Changing an antibody Fv against the GTE2 bromodomain

The target was the bromodomain of Arabidopsis thaliana transcription factor GTE2: KVLKSMMTTCGQILVKLMKHKWSWVFLNPVDVVGLGLHDYHRIVDKPMDLGTVKMNLEKGLYRSPIDFASDVRLTFTNAMSYNPKGQDVYLMAEKLLSQFDVWFNPT

The starting binder was an antibody Fv: VH: QVQLVQSGAEVKKPGASVKVSCKASGYTYTDANIEWVRQAPRQGLEWMGEILPSLDLARLNQKFKDRVTMTRDTSTSTVYMELSSLRSEDTAVYYCARQSIYSTYGYWGQGTLVTVSS VL: DIVMTQTPLSLSVTPGQPASISCRSSQSLVDDNGVNELYWYLHKPGQPPQLLIYEASNLVSGVPDRFSGSGSGTDFTLKISRVEAEDVGVYYCMQDLTQSRTFGGGTKVEIK

The two are predicted to dock like this:
């Protein structure tokens, strides 16, 4: 009952996050092959994106809000690990991670 | 210094396509997105979409989504906007612009006049 | 899309006199951090557009302090305290709240 309410709140936060003006960068898996990113899987162990998070949440694959938050944060920390500090993708990820933490942590 | 240099003016017939180039210099080309804005005669500014060159991802205004393609060439630090199935209403000056998350300054290309006439 | 409505469509101003331009949006431009995602541009003939004001009220470095922006939510104003010859052009508001951007229709400022 409390868990169901908490997971509903996670969904609401995800909707807000996916409406952010920079979220379009992170809605789908990185096209490693199409972009020729030969070192991507060496640097990023578990690829993740907000579209995959949404699908997992809808399918009930997250057992807790912490598991949900882990994948949201992973989406952005993967981008910050792969991209150099100062590149737009890094900064977009950093901003979205900060925004997610503002919404997820307080309550 | 940051510069965006666009290709020259074009005259096209209805139904044709046009591809406008925007060459970036003075910064690391993959550090910022490039957006395209046009202005038709006696009309205001209209956002067409943007490309993030580092990921070769584009986001397009739905008004144009079936007619606009935005691409990149990293070897020449150039992005392209191609508009197909041209109509007389597409006559406009087309601008590329760089906007950075870091900076409140916008850097704009000089504009490319595309005239569509029969 | 968020519709941006500017008034007036044109202004003819005596040099040294103030000017005021209104911009209204079809929905609130306040983001989840309380920031108004509203921007003002000046487009002079033969030049690309120039950003003047970001986030409703912040003056871009290098823009003269006779320009100011105010407002919140759906109602925004650009003011020029003393119009000079170099201020001639078309002023646009633009919203950047969601994944689509839209401009107002523009306000032409001329010198009498």
């Amino acid at each position: 009952k409390v868990l169901k309410s908490m997971m509903t709140t996670c969904g609401q936060i995800l909707v807000k996050l996916m409406k952010h003006k920079w979220s379009w960068v992170f809605l789908n898996p990185v096209d490693v092959v199409g972009l020729g990113l030969h070192d991507y899987h060496r640097i990023v162990d578990k690829p993740m994106d907000l579209g995959t998070v949404k699908m997992n949440l809808e399918k009930g694959l997250y057992r807790s809000p912490i598991d949900f938050a882990s994948d949201v944060r992973l989406t952005f920390t993967n981008a910050m690990s792969y991209n150099p500090k100062g590149q737009d993708v890094y900064l977009m990820a950093e901003k979205l991670l900060s925004q997610f933490d503002v919404w997820f942590n307080p309550t | 210094q940051v510069q965006l240099v666009q290709s020259g003016a074009e005259v096209k017939k209805p139904g044709a396509s046009v591809k406008v180039s925007c060459k970036a210099s003075g910064y690391t080309y993959t550090d910022a997105n490039i957006e395209w804005v046009r202005q038709a005669p006696r009309q205001g500014l209209e956002w067409m979409g943007e490309i993030l060159p580092s990921l070769d991802l584009a986001r397009l205004n739905q008004k144009f989504k079936d007619r606009v393609t935005m691409t990149r060439d990293t070897s020449t630090s150039t992005v392209y906007m191609e508009l197909s199935s041209l109509r007389s209403e597409d006559t406009a000056v087309y601008y590329c612009a760089r906007q950075s998350i870091y900076s409140t300054y916008g850097y704009w290309g000089q504009g490319t006049l595309v005239t569509v006439s029969s | 899309d968020i519709v941006m409505t500017q008034t007036p469509l044109s202004l003819s101003v005596t040099p040294g006199q103030p000017a005021s331009i209104s911009c209204r949006s079809s929905q609130s431009l306040v983001d989840d951090n309380g920031v108004n995602e509203l921007y003002w541009y000046l487009h002079k003939p033969g030049q690309p557009p120039q950003l003047l004001i970001y986030e409703a009220s912040n003056l871009v470095s290098g823009v003269p302090d006779r320009f100011s922006g105010s407002g919140s939510g759906t109602d925004f104003t650009l003011k020029i305290s003393r119009v000079e010859a170099e201020d001639v052009g078309v002023y646009y508001c633009m919203q950047d709240l969601t994944q689509s951007r839209t401009f107002g229709g523009g306000t032409k400022v001329e010198i009498k």

The site combined helical residues, including D88, V89, L91, M92, Q99 and W103, with loop residues such as K21, W24, V25 and Q87. Target residues carry no prefix here, while H: and L: mark the binder's heavy and light chains, each numbered sequentially rather than by an antibody convention. All structures and binding effects came from computer prediction, not laboratory measurement. Each design was built on, and compared with, the best one so far, called the template.

The first design changed R to F at position H:59 and Y to T at L:39, a pair predicted to reduce affinity. H:R59 in CDR-H2 had rested against W24, while L:Y39 in CDR-L1 had no steady target contact. The variant could not be placed reliably, and either change could have been responsible.

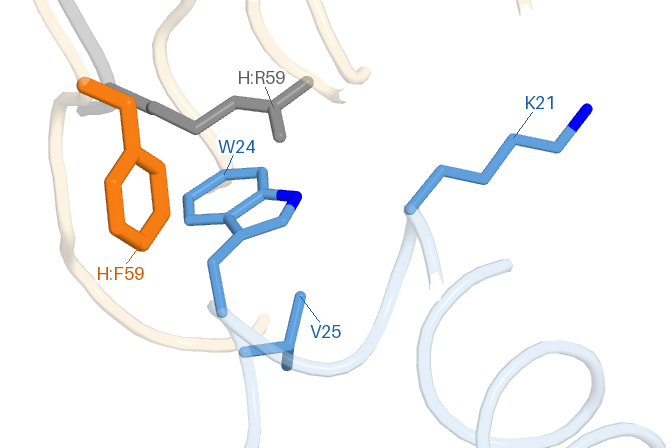
R to F at H:59, overlaid on the template's pose near K21, W24 and V25, with the old side chain gray, the new one orange and target residues blue. Only one of the repeated predictions is pictured each time, with dashes for its possible hydrogen bonds; the discussion ignores those that don't recur across predictions.

With N to Y at H:33 and N to T at L:33, predicted binding deteriorated. H:N33 had grazed D88, and L:N33 had hydrogen-bonded to Q99. Tyrosine might have crowded the former spot, or threonine fallen short of Q99, but no dependable structure emerged.

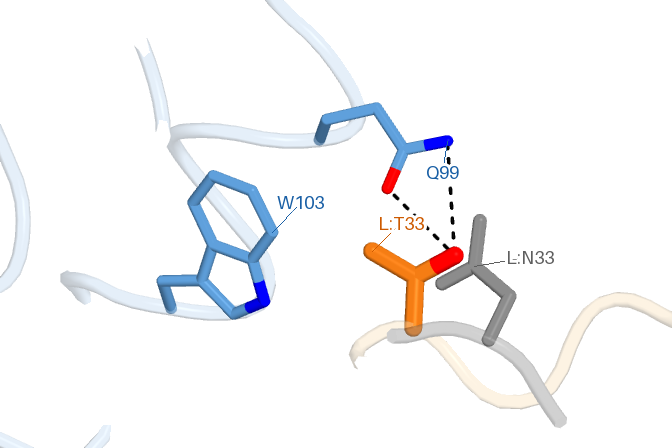
N to T at L:33, beside Q99 and W103.

For T to I at H:30 and L to V at H:52, the computed direction of binding was downward. H:T30 had lightly touched Q87, and H:L52 had covered the hydrophobic W24, V25 and M92. Where the new side chains sat was uncertain, and their effects could not be separated.

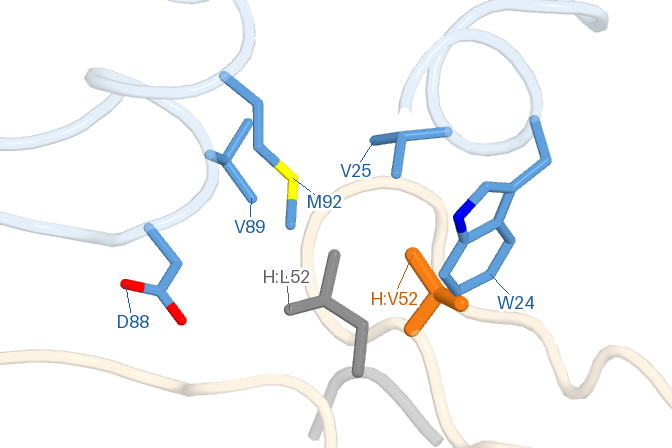
L to V at H:52, overlaid on the template's pose near W24, V25 and M92.

Changing E to F at H:50 and I to R at H:101 gave poorer predicted binding. H:E50 had leaned on W24, while H:I101 in CDR-H3 had nestled among W22, D88, L91 and M92. That largely nonpolar patch may have resisted a long, charged arginine, though the modelled complex was too uncertain to tell.

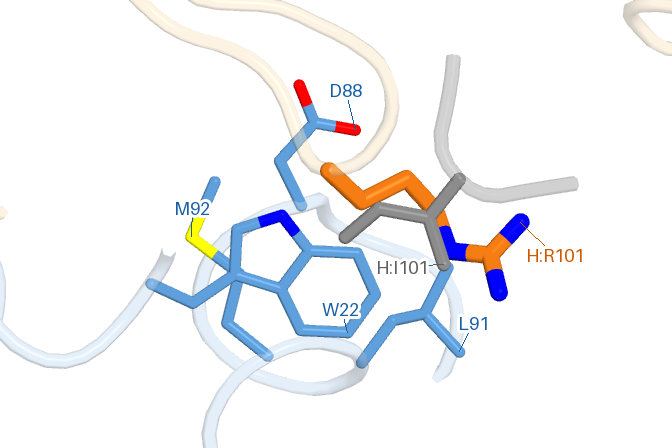
I to R at H:101, among W22, D88, L91 and M92.

Introducing L to Y at H:55 was expected to make binding weaker. This CDR-H2 leucine had made a hydrophobic contact with V89. The variant found no convincing placement, perhaps because the larger, more polar tyrosine fitted that surface less well.

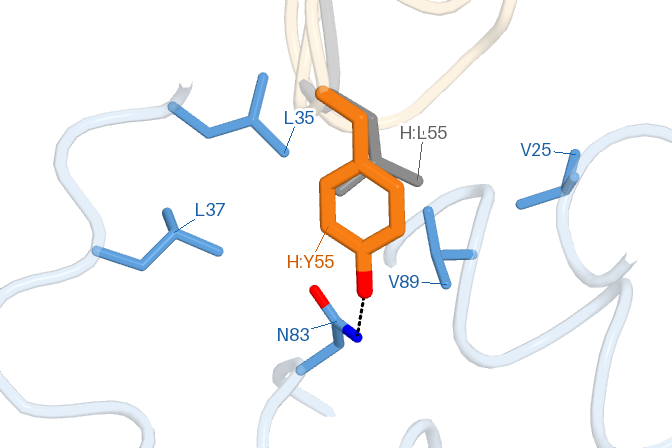
L to Y at H:55, near V25, L35, N83 and V89.

The design with Q to Y at H:99 and E to N at L:37 grew in predicted binding strength. H:Q99 had lacked a steady contact, and the tyrosine just reached D88. At L:37, a salt bridge to K21 became a hydrogen bond. Elsewhere, L:D32 gained a hydrogen bond to W103 and L:D96 a backbone hydrogen bond to K21, suggesting a better-seated light chain. This design became the template.

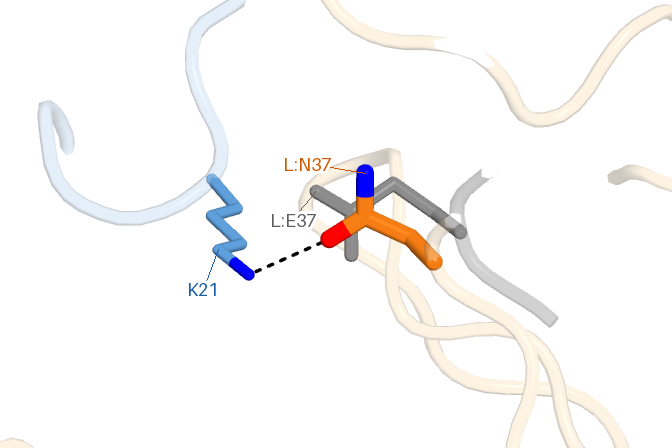
E to N at L:37, beside K21.

Together, L to T at H:55 and N to D at L:33 were predicted to reduce affinity sharply. Threonine offered V89 less hydrophobic surface than leucine, and aspartate put a charge where L:N33 had brushed Q99. Either could have hurt, but there was no trustworthy structure to inspect.

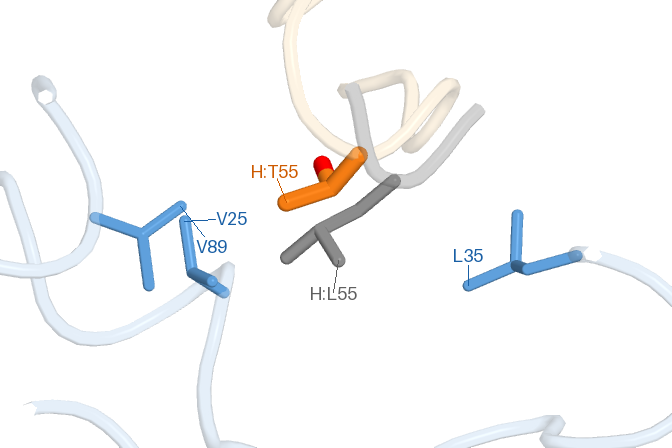
L to T at H:55, near V25, L35 and V89.

After I to V at H:101, computed binding persisted about unchanged. Valine kept isoleucine's contacts with W22, D88, L91 and M92, so the extra carbon appeared dispensable. The template was left as it was.

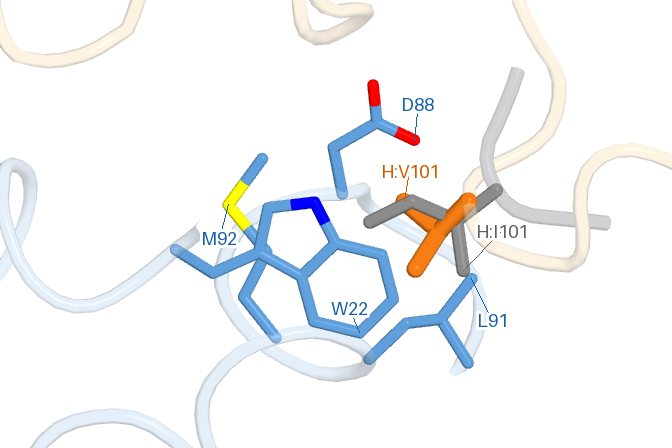
I to V at H:101, among W22, D88, L91 and M92.

Pairing D to H at H:31 with N back to E at L:37 moved predicted binding in neither direction. The CDR-H1 histidine lost aspartate's hydrogen bond to Q87 but still lay against it, and kept the backbone-to-backbone bond with D88. L:E37 regained its salt bridge to K21, while H:L52 left W24 and L:D32 lost its hydrogen bond to W103. Gains and losses may have cancelled, and neither change was kept.

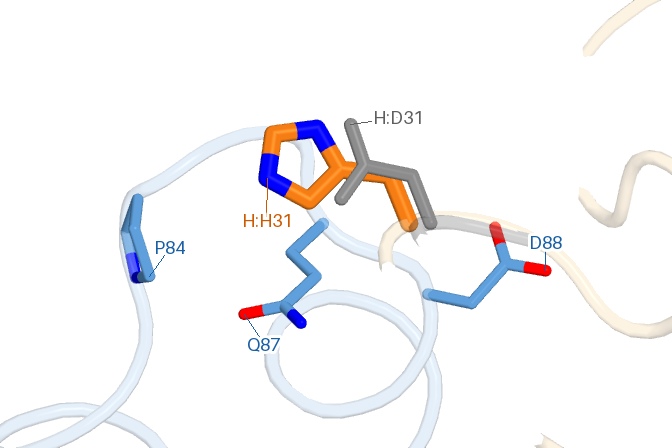
D to H at H:31, beside P84, Q87 and D88.

Changing L to I at H:57 left modelled binding essentially unaffected. Both isomers lay against W24 and V25, which apparently accepted either branching pattern. A new hydrogen bond from H:Y99 to W22 brought no clear benefit, and the template kept leucine.

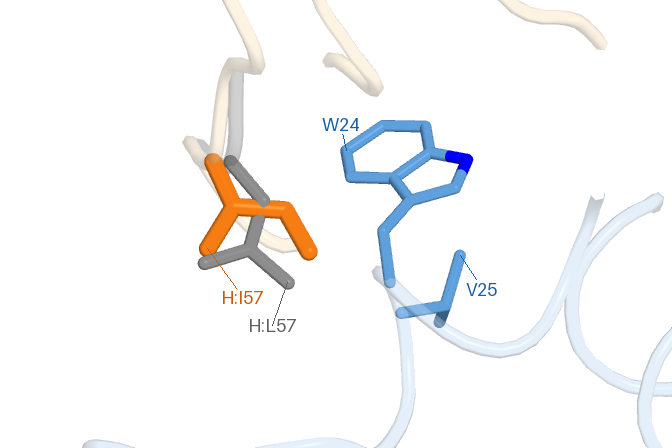
L to I at H:57, beside W24 and V25.

Introducing L to S at H:52 was expected to make binding tighter. Leucine had pressed against W24, V25 and V89, which serine only skimmed. Meanwhile, H:L55 gained contact with V25 and H:L57 lost W24. These contacts did not readily explain the gain, although a smaller residue may have let CDR-H2 settle differently. Serine entered the template.

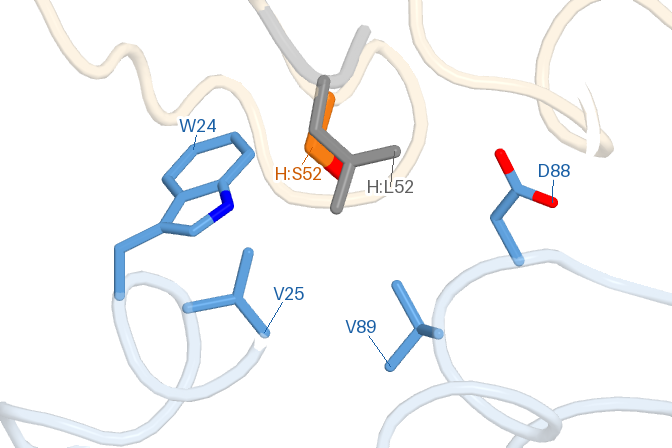
L to S at H:52, near W24, V25, D88 and V89.

With T to V at H:30 and L to I at H:57, predicted binding strength shrank greatly. H:T30 had made a backbone hydrogen bond to Q87, and H:L57 had touched V25. The variant's placement was unresolved. Since H:I57 had been neutral earlier, suspicion fell on the loss of threonine's hydroxyl, though isoleucine might have behaved differently alongside H:S52.

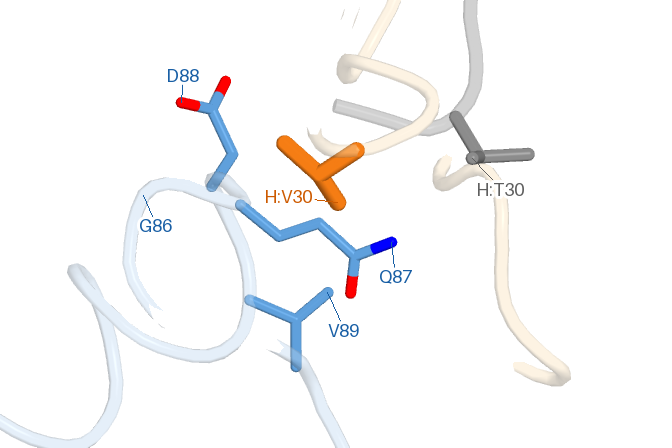
T to V at H:30, overlaid on the template's pose near G86, Q87, D88 and V89.

The combination of A to N at H:32 and I to V at H:101 was predicted to enhance affinity. Alanine had scarcely reached D88, whereas the longer asparagine lay against it and formed a hydrogen bond, a natural role for an amide beside an acid. Valine lost isoleucine's steady contacts with W22, L91 and M92. As valine alone had been neutral on an earlier template, asparagine seemed the likelier contributor. Both were carried forward.

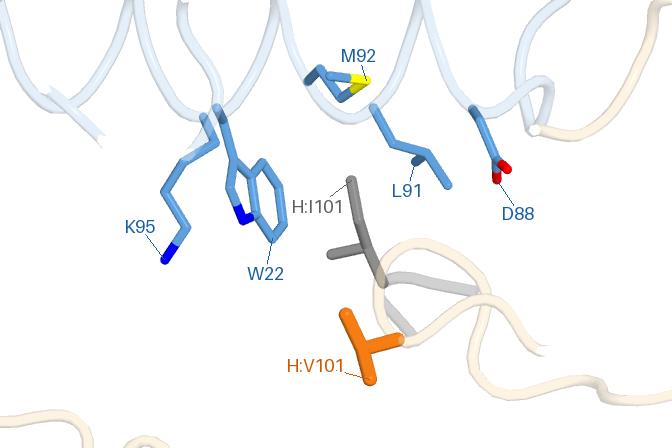
I to V at H:101, near W22, D88, L91, M92 and K95.

After L to Y at H:55 and L to I at H:57, computed binding deteriorated. Tyrosine kept V25 and V89, reached V30 and Y82, and hydrogen-bonded to N83. Isoleucine added W24 to its V25 contact, and H:D56 met L35, but H:N32 lost its hydrogen bond to D88. Given tyrosine's earlier result, its bulk may have cost more than the wider contact repaid.

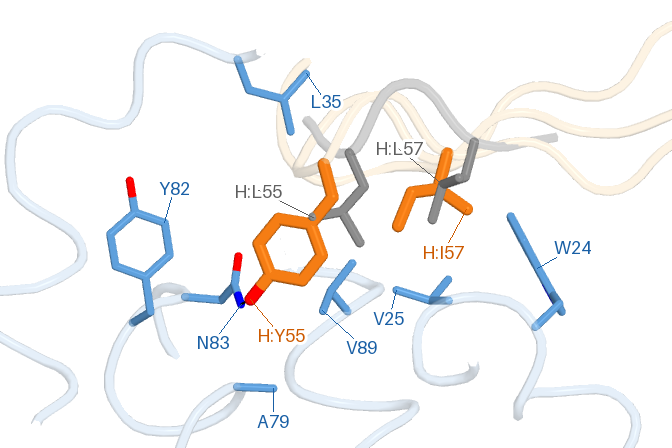
L to Y at H:55 and L to I at H:57, near W24, V25, Y82, N83 and V89.

For R to G at H:59 and D to A at L:32, predicted binding went steeply downward. The old side chains had rested on W24 and W103, respectively. Trimming them plausibly uncovered both tryptophans, and glycine may have loosened CDR-H2, but no reliable arrangement emerged to confirm this.

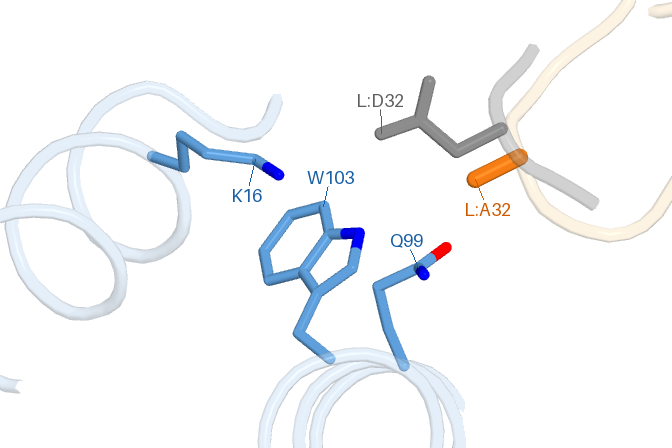
D to A at L:32, overlaid on the template's pose near K16, Q99 and W103.

Changing Y to E at H:102 and S to T at H:103 left predicted binding about the same. Glutamate gave up tyrosine's contact with L91, and neither residue at H:103 steadily engaged the target. The hydrogen bond from H:N32 to D88 also vanished, suggesting that it was not decisive by itself. Neither change was adopted.

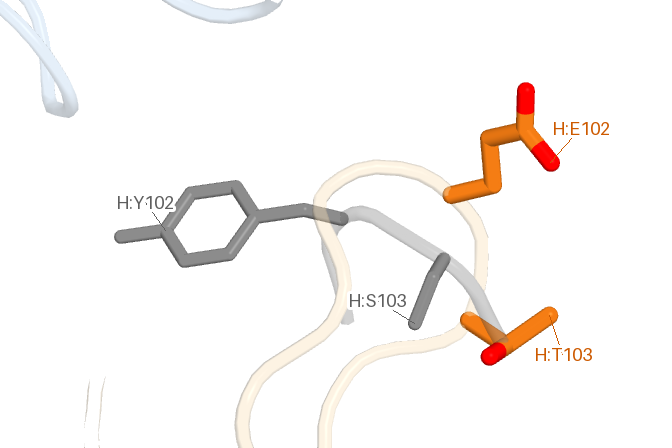
Y to E at H:102 and S to T at H:103, with the template overlaid on the new pose and no target residue close enough to draw.

The best design overall carried H:N32, H:S52, H:Y99, H:V101 and L:N37: VH: QVQLVQSGAEVKKPGASVKVSCKASGYTYTDNNIEWVRQAPRQGLEWMGEISPSLDLARLNQKFKDRVTMTRDTSTSTVYMELSSLRSEDTAVYYCARYSVYSTYGYWGQGTLVTVSS VL: DIVMTQTPLSLSVTPGQPASISCRSSQSLVDDNGVNNLYWYLHKPGQPPQLLIYEASNLVSGVPDRFSGSGSGTDFTLKISRVEAEDVGVYYCMQDLTQSRTFGGGTKVEIK

It was predicted to bind far better than the starting Fv, with moderate confidence in its modelled interface.

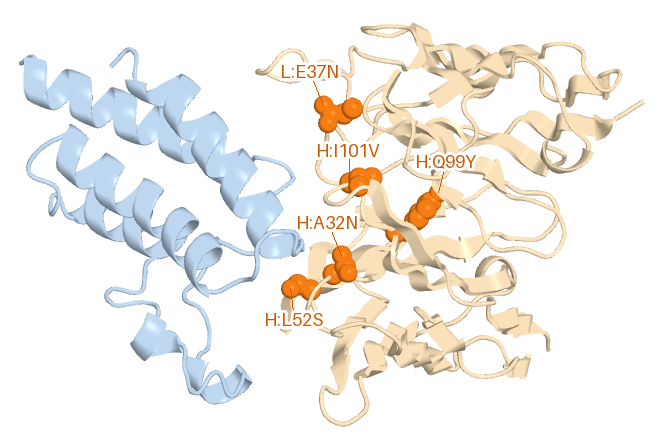
The final complex, with the target pale blue, the binder pale orange and side chains that differ from the start as orange spheres.

The predictions favored a binder that met Q87 and D88 with polar CDR-H1 residues, using the backbone at H:D31 and H:N33 and an amide at H:32. Over W24, V25 and V89, they favored a small serine at H:52, leucine at H:55 and an aliphatic residue at H:57, with the long H:E50 and H:R59 against W24. The light chain held K21 through acidic L:D96 and a polar partner at L:37, where asparagine had arrived together with H:Y99. L:N33 met Q99, and L:D32 met W103.

CDR-H3 tolerated valine at H:101 and loss of the ring at H:102. The clearest thing to avoid was tyrosine at H:55, even when it touched more of the target. Hydrophobic replacements at H:30, arginine at H:101, and replacements of H:R59 or L:N33 also fared poorly in prediction, though each was seen only alongside another change.